# A nanobody against a MoaD/ThiS family protein

The target is a MoaD/ThiS family protein from Methanomicrobiaceae.

Target sequence: MPGLRPSACDDGGDQSMKIHIRAFARFREDFGERTDLTVPDACTLPDALRELTALKGHPETLFDDDGAVKDFVLVMVGGERLAPEDRHARLLAEGDEIVIYPPVSGG

Starting nanobody, numbered sequentially like the target: QVQLQESGGGLVQAGGSLRLSCAASGTIASFNVMGWYRQAPGKERELVAGISNRGRTRYADSVKSRFTISRDNAKNTVYLQMNSLKPEDTAVYYCAAYRRGDTITSYWGQGTQVTVSS

A model of the two together, with the target as the first chain:
């Protein structure tokens, strides 16, 4: 039996896309400033972040104990900041840039 | 400017079927991925199904095997075939479309009500 895959995305199809992760501040230390991922088409934002943590470690930095992206993780996709309630299901497009950063304490 | 318009909602008895349509005023080939979301009263909006411009589909576990998403580029329309409907499927259904790479990455329809009676 082939090994189980920890990925949240279905990889049974042969259609995949590239997305780009940029991490700022503390997240840069855990995930690197820029990471390119290959993910299945129709992958969601949480799926892509799960792949990032599978590659780089530190899932506890982005995900709570329930497996949801932590509310204080700030996320932008294509220049749009996503509220926590909108990002749990956000479908991604080929070439999307996902920016993650922690709350800042001041200007 | 792209506009999305949903149709096909209504009242149906449990076990019945409905087919939702999402017509776009621009070409749907320009979107990398399109999807159907739903929001029931008092609940957060959830993804029901997505389809990429290359035809890859994904489904929420709660609708897998009962719902089928498809697209018809010639008619510039995305469909959601909904079979074996349950009262829990009652919600406003929204079509959404996503495109890579500028300051506007999402487009939404106005929503269509689906009500499933027992």
């Amino acid at each position: 039996m082939p090994g189980l895959r920890p990925s949240a995305c279905d990889d049974g199809g042969d259609q995949s896309m590239k997305i780009h992760i940029r991490a700022f501040a503390r997240f840069r230390e855990d995930f690197g400033e820029r990471t390119d991922l290959t993910v299945p088409d129709a992958c969601t934002l949480p799926d892509a972040l799960r792949e990032l943590t599978a590659l780089k470690g530190h899932p506890e930095t982005l995900f709570d104990d329930d497996g949801a992206v932590k509310d204080f993780v700030l996320v932008m996709v294509g220049g749009e900041r996503l509220a926590p309630e909108d990002r749990h299901a956000r479908l991604l497009a080929e070439g999307d840039e996902i920016v993650i950063y922690p709350p800042v304490s001041g200007g | 400017q792209v506009q999305l318009q949903e149709s096909g909602g209504g009242l149906v008895q449990a076990g019945g079927s409905l087919r939702l349509s999402c017509a776009a005023s621009g070409t749907i080939a320009s979107f990398n991925v399109m999807g159907w979301y739903r929001q029931a009263p008092g609940k957060e909006r959830e993804l029901v199904a997505g389809i990429s411009n290359r035809g890859r589909t994904r489904y929420a576990d709660s609708v897998k095997s009962r719902f089928t998403i498809s697209r018809d580029n010639a008619k510039n329309t995305v469909y959601l075939q909904m079979n074996s409907l349950k009262p829990e499927d009652t919600a406003v259904y929204y079509c959404a479309a996503y495109r890579r790479g500028d300051t506007i990455t999402s487009y939404w329809g106005q929503g269509t009500q689906v009500t499933v009676s027992s």

All structures and binding effects here are computed, and only experiments could confirm them.

## CDR2 and its neighbouring loops

Round 1 introduces R58Y and Y98R, and the variant ranks far lower than the parent sequence. Binder Arg58 forms a salt bridge with target Asp47 and a hydrogen bond to the Ala42 backbone, whereas tyrosine only rests against target Thr44. Binder Tyr98 lies against target Arg90 and Leu91. Arginine there pairs with target Asp96 but brings positive charge close to Arg90, a plausible source of repulsion. Binder Arg56 also loses hydrogen bonds. The starting design remains the parent.

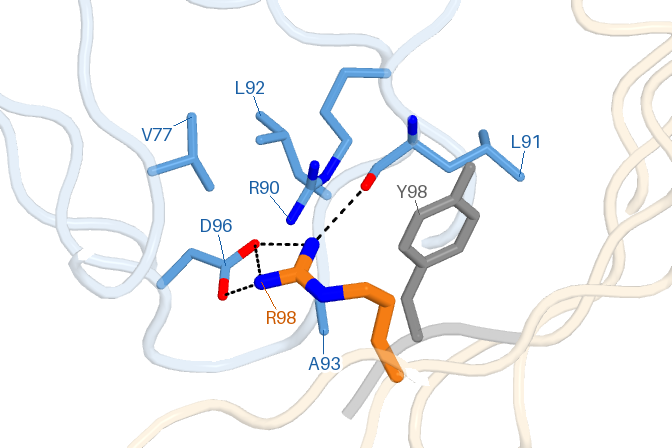
Y98R near target Arg90, Leu91 and Asp96, with the old side chain gray, the new one orange and target residues blue. Throughout, dashed lines are the polar contacts of just the one model drawn; the text follows the consensus of the predictions, so the two can differ.

With R56L and Y98W in round 2, the modelled interface deteriorates sharply, and no reliable binding mode emerges. In the parent, binder Arg56 lies across target Pro40 and Asp41 and hydrogen-bonds to the Asp41 backbone. A leucine side chain cannot donate that bond, although the larger ring at binder position 98 could also contribute.

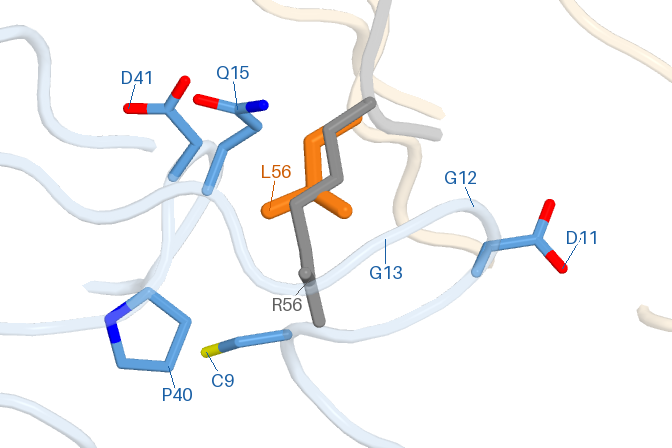
R56L beside target Gln15, Pro40 and Asp41.

Round 3 combines G35S, R54L and R100K and is predicted to bind much worse, with its placement uncertain. Binder Arg54 normally forms salt bridges with target Asp41 and Glu94 and hydrogen-bonds to the Ser16 backbone. Putting a hydrocarbon into this acidic setting seems the likeliest cause, since binder Gly35 only grazes target Leu91 and Lys100 preserves the charge of Arg100.

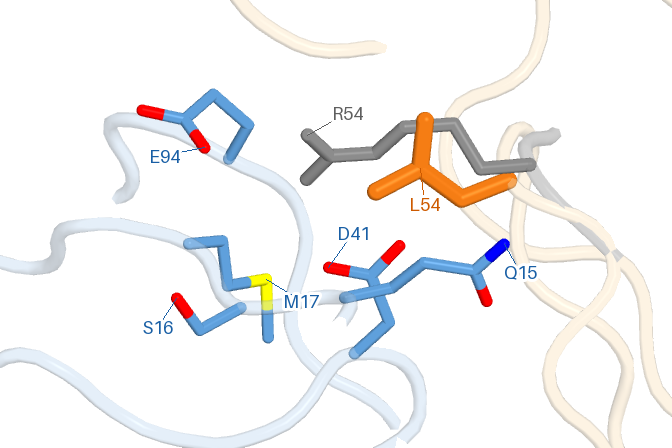
R54L, overlaid on the parent pose, near target Ser16, Asp41 and Glu94.

V33I, R56L and S106H rank far lower in round 4, and the model cannot settle on a complex. The substitutions enlarge binder Val33, which sits against target Ala42 and Leu91, and alter Ser106, which has no lasting contact. Sharing R56L with round 2 strengthens the suspicion that this arginine matters.

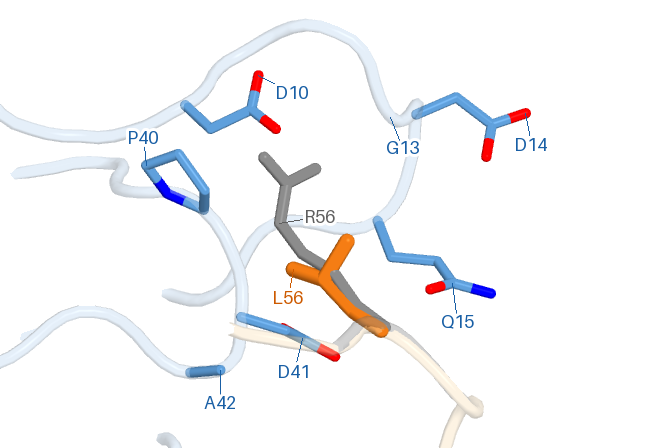
R56L, superimposed on the parent pose, by target Gln15, Pro40 and Asp41.

Round 5 tries S52E and R54Q, and the modelled interface deteriorates so badly that its geometry is uncertain. Binder Ser52 hydrogen-bonds to target Asp41. Glutamate would place a negative charge beside that aspartate just as glutamine removes the balancing charge of binder Arg54.

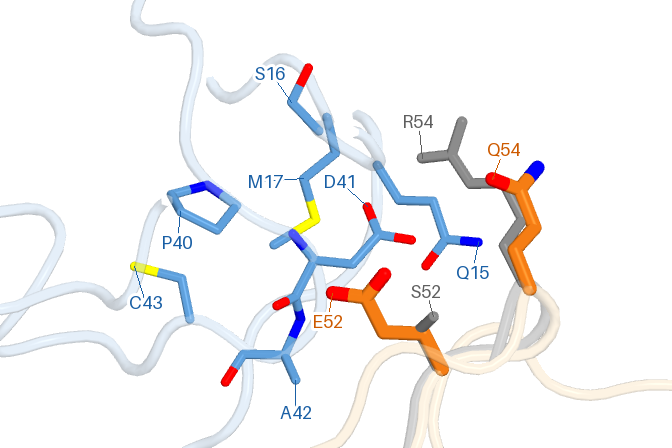
S52E and R54Q on the parent pose, near target Gln15 and Asp41.

## The interface rim and binder position 58

In round 6, G55S, G101R and S106T give a far lower ranking and no dependable complex. Binder Gly55 and Gly101 only brush target Gln15 and Asp96, respectively, so lost contacts explain little. Glycine permits backbone angles that other residues resist, and the loops may need that freedom.

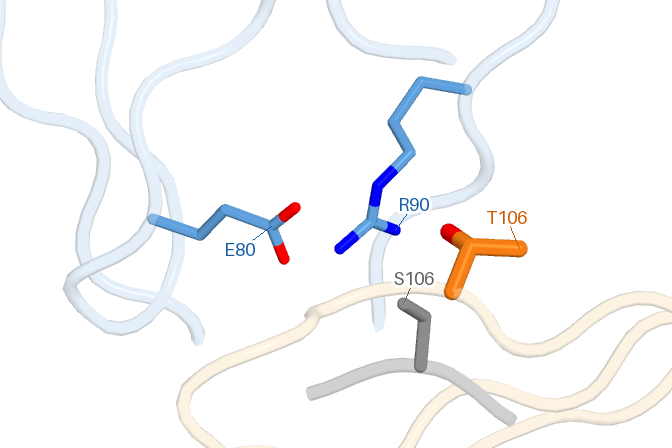
S106T near target Glu80 and Arg90.

Round 7 makes V33T, R58Y and R99Y. Predicted binding is much worse, and the docking is unresolved. Tyrosine again removes the binder's charged partner for target Asp47, while threonine adds a hydroxyl where binder Val33 meets nonpolar target residues. Binder Arg99 has only a glancing contact with target Ala93.

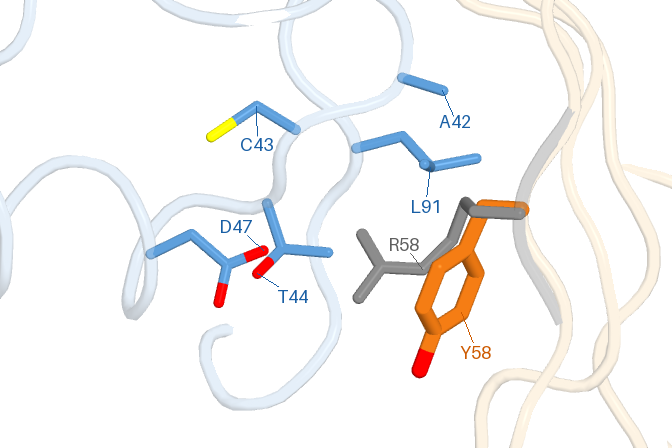
R58Y, laid onto the parent pose, beside target Ala42, Thr44 and Asp47.

N32H, R58F and T105E, in round 8, also rank far lower, without a trustworthy structure. Phenylalanine can supply neither the salt bridge nor the hydrogen bond of binder Arg58's side chain. Histidine may additionally disturb the fit of binder Asn32 against target Ala93, while Thr105 has no stable contact to lose.

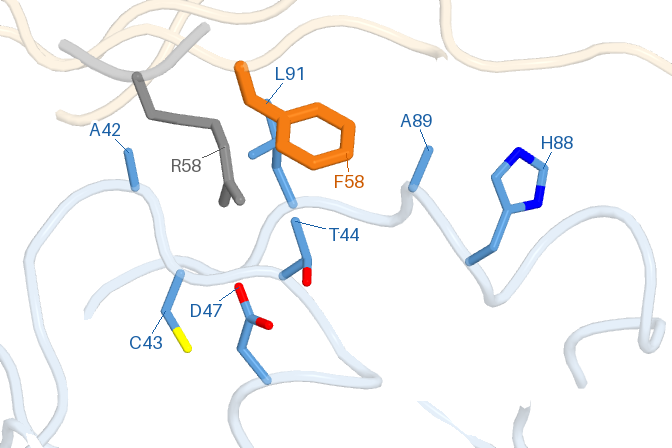
R58F near target Ala42, Thr44 and Asp47.

Round 9 brings S52W, R54F and R58K, and the modelled interface deteriorates severely, leaving the orientation in doubt. Bulky rings replace binder residues that make polar contacts with target Asp41, probably crowding it and leaving its charge unpaired. Whether lysine alone could replace Arg58 remains open.

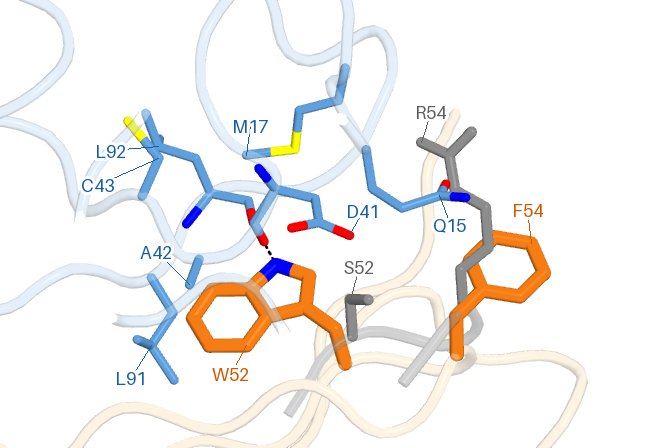
S52W and R54F around target Gln15, Met17 and Asp41.

The round 10 variant, S52N with Y98E and T103P, is predicted to bind far worse and finds no convincing placement. Glutamate might seem to complement target Arg90, but it removes the ring covering Arg90 and Leu91 and sits near target Asp96. Asparagine may fit target Asp41 less well than serine, and proline may reshape CDR3.

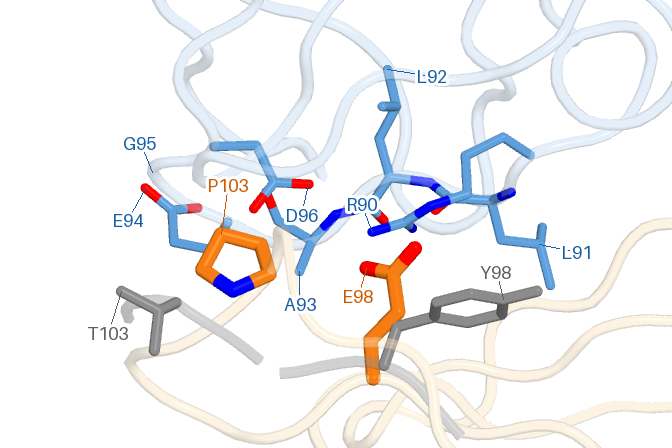
Y98E and T103P, overlaid on the parent pose, near target Arg90, Leu91 and Asp96.

For V33Y, R58I and D102S in round 11, the ranking falls steeply and the complex is again ill-defined. Tyrosine may be too large for binder Val33's place by target Ala42 and Leu91, and isoleucine cannot pair with target Asp47. Binder Asp102 has no persistent contact.

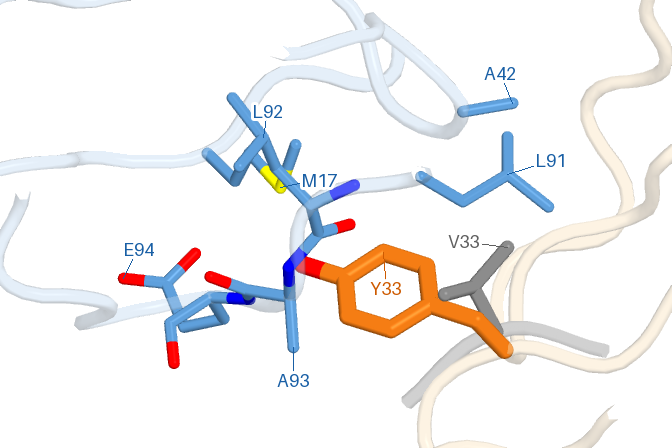
V33Y on the parent pose, among target Ala42, Leu91 and Ala93.

## CDR3 and the target's charged surface

Round 12 tests R56N, R99E and R100Q, which rank lower. Binder Asn56 still touches target Gln15 and Asp41 but lacks the arginine's hydrogen bonds, and binder Arg54 and Arg58 lose hydrogen bonds too. Binder Glu99 makes no sustained contact, and Gln100 only skims target Glu94 and Gly95. Removing so much positive charge probably suits this acidic surface poorly.

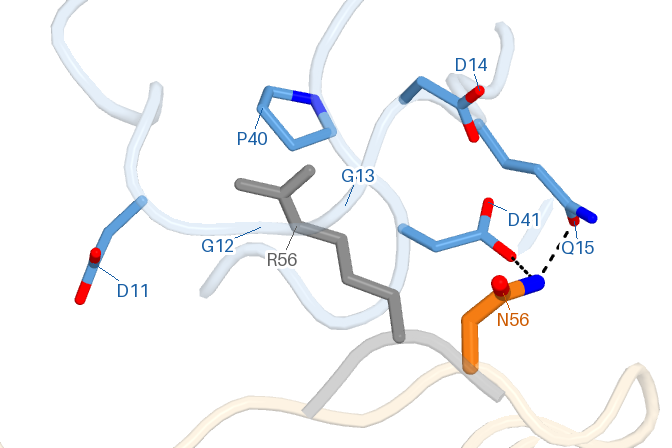
R56N beside target Gln15, Pro40 and Asp41.

Round 13 introduces D102G, I104S and T105N, and the modelled interface improves. None of the original residues holds a steady contact, but binder Asn105 now hydrogen-bonds to target Arg90, whose side chain can donate to an amide oxygen. That bond may explain the gain, though Gly102 and Ser104 could help the loop settle without engaging the target here. This variant becomes the parent sequence.

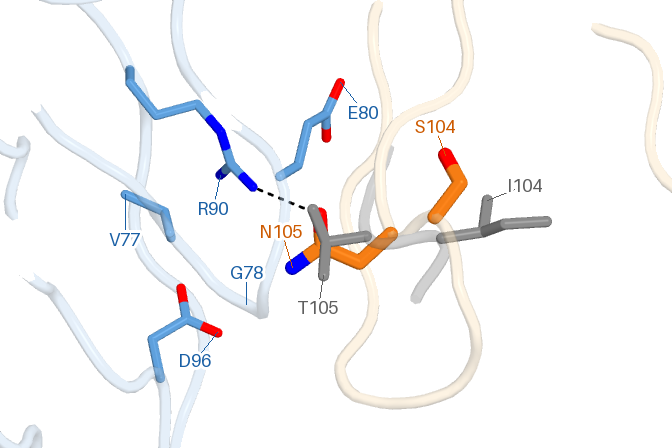
I104S and T105N near target Glu80, Arg90 and Asp96.

R54Y, Y98F and R100L are predicted to bind much worse in round 14. Binder Tyr54 still leans on target Gln15 but loses the Asp41 salt bridge and the backbone hydrogen bonds, and binder Arg56 and Arg58 each give up a bond. Binder Leu100 touches target Gly95 but no longer Glu94. Binder Phe98 keeps the tyrosine's contacts, so the lost arginines look more responsible.

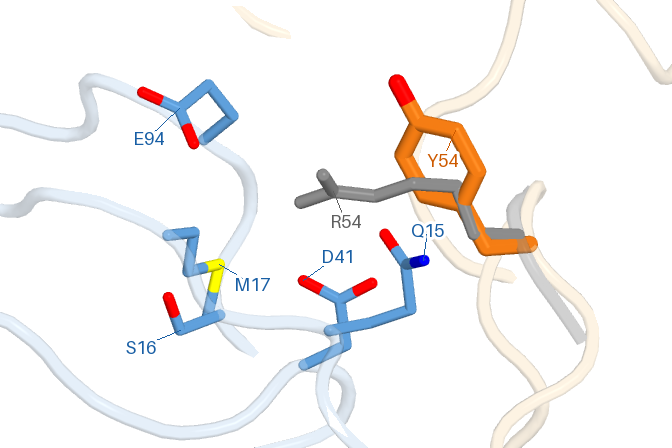
R54Y near target Gln15, Ser16 and Asp41.

Round 15 pairs F31I with Y98F and ranks higher. Binder Phe98 covers target Arg90 and Leu91 as tyrosine does, suggesting that the hydroxyl is dispensable. Neither residue at binder position 31 steadily touches the target, so these contacts do not explain the gain. Both substitutions join the parent sequence.

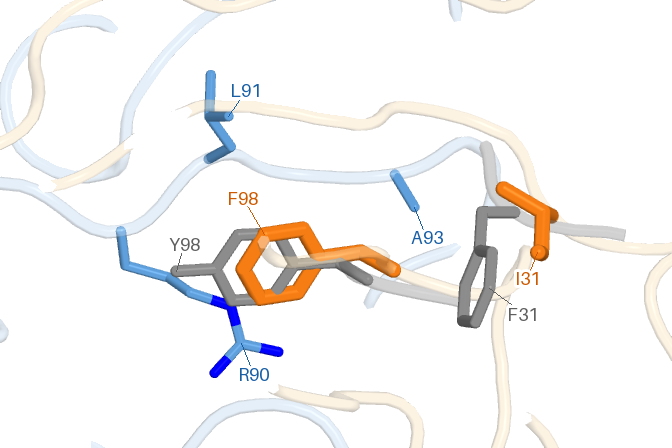
F31I and Y98F with target Arg90, Leu91 and Ala93.

## The loops around target Asp41 and Glu94

With S52D and G55L in round 16, the modelled interface deteriorates greatly. Binder Asp52 trades serine's hydrogen bond for a like-charge encounter with target Asp41, which probably repels it. Binder Leu55 finds no steady partner. Binder Asn32 also lets go of target Glu94, and a new bond from binder Ser106 to target Glu80 does not compensate.

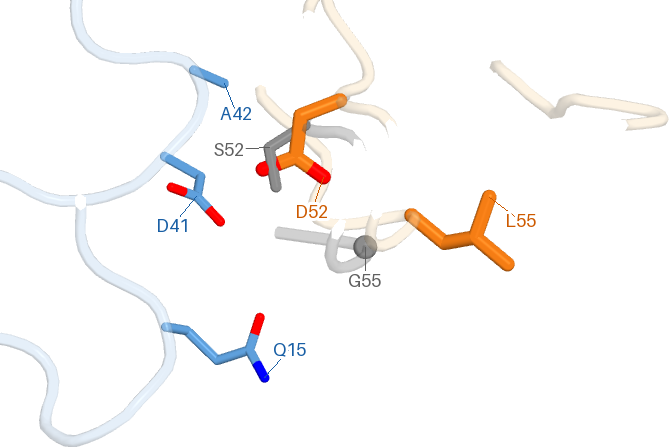
S52D and G55L by target Gln15, Asp41 and Ala42.

Round 17 makes G35F and T103N and ranks far lower, with no credible complex. Binder Gly35 and Thr103 only lightly touch target Leu91 and Gly78, respectively. A phenyl ring at position 35 may take up the room that Leu91 needs.

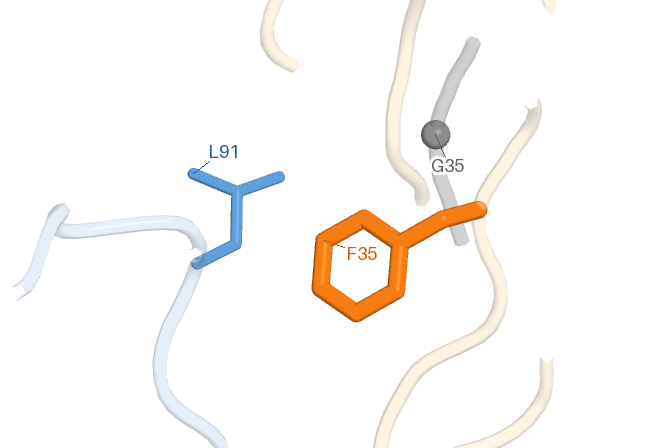
G35F beside target Leu91.

N32D and F98W leave the ranking essentially unchanged in round 18, so the parent stays. Binder Asp32 retains asparagine's contacts with target Ala93 and Glu94, including the hydrogen bond to the Glu94 backbone, and binder Arg54 regains a salt bridge with Glu94. Binder Trp98 still covers target Arg90 and Leu91. This apparent tolerance points toward R56L as the main problem in round 2, although the parents differ.

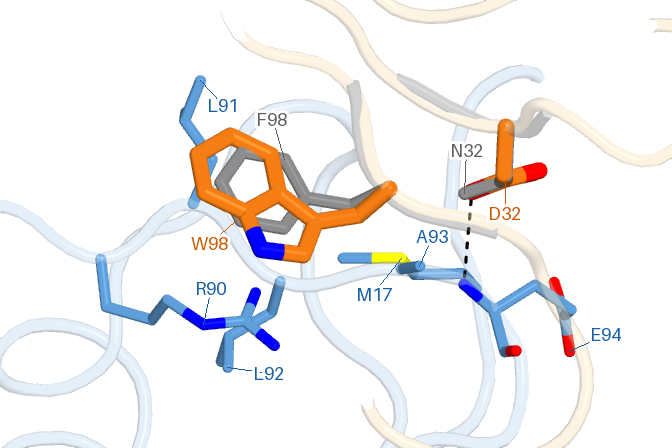
N32D and F98W near target Arg90, Leu91, Ala93 and Glu94.

Round 19, with G101E and S104R, is predicted to bind worse. In the current parent, binder Gly101 makes a backbone-to-backbone hydrogen bond with target Glu94, and binder Ser104 hydrogen-bonds to target Glu80. Neither replacement keeps a steady contact, even though arginine could in principle pair with Glu80. Binder Asn32 loses its bond to Glu94, while Arg100 shifts toward target Gly95. Small residues seem to fit this loop better.

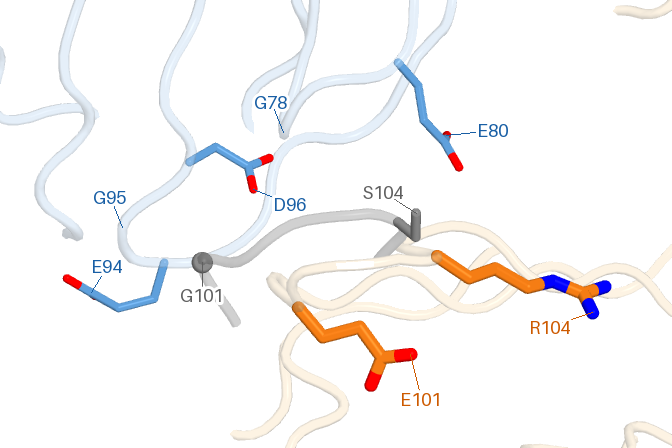
G101E and S104R near target Glu80, Glu94 and Asp96.

## What this target wants from a binder

The best design comes from round 15 and carries F31I, Y98F, D102G, I104S and T105N. It ranks far higher than the start, and its interface is predicted with confidence.

Final sequence: QVQLQESGGGLVQAGGSLRLSCAASGTIASINVMGWYRQAPGKERELVAGISNRGRTRYADSVKSRFTISRDNAKNTVYLQMNSLKPEDTAVYYCAAFRRGGTSNSYWGQGTQVTVSS

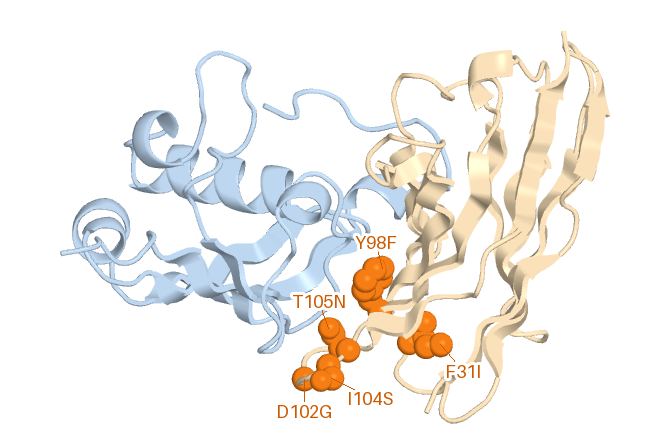
The whole final complex, with the target pale blue, the binder pale orange and side chains that differ from the start as orange spheres.

The predictions favor a positively charged CDR2, with Arg54 and Arg56 at target Gln15 and Asp41, Arg58 at target Asp47, and a small, neutral Ser52 bonding to Asp41. Around target Leu91, they favor compact Val33, framework Tyr37 and Leu47, and an aromatic residue at 98 that also covers target Arg90. Binder Asn32, Arg100 and Gly101 hold target Glu94, while polar Ser104 reaches target Glu80 and Asn105 bonds to target Arg90 and Asp96.

The modelled results argue against replacing the CDR2 arginines, putting an acid at binder position 52 or a charge at 98, and enlarging Val33 or the glycines at 35, 55 and 101. Because every round changes several residues, these preferences are inferences from combinations.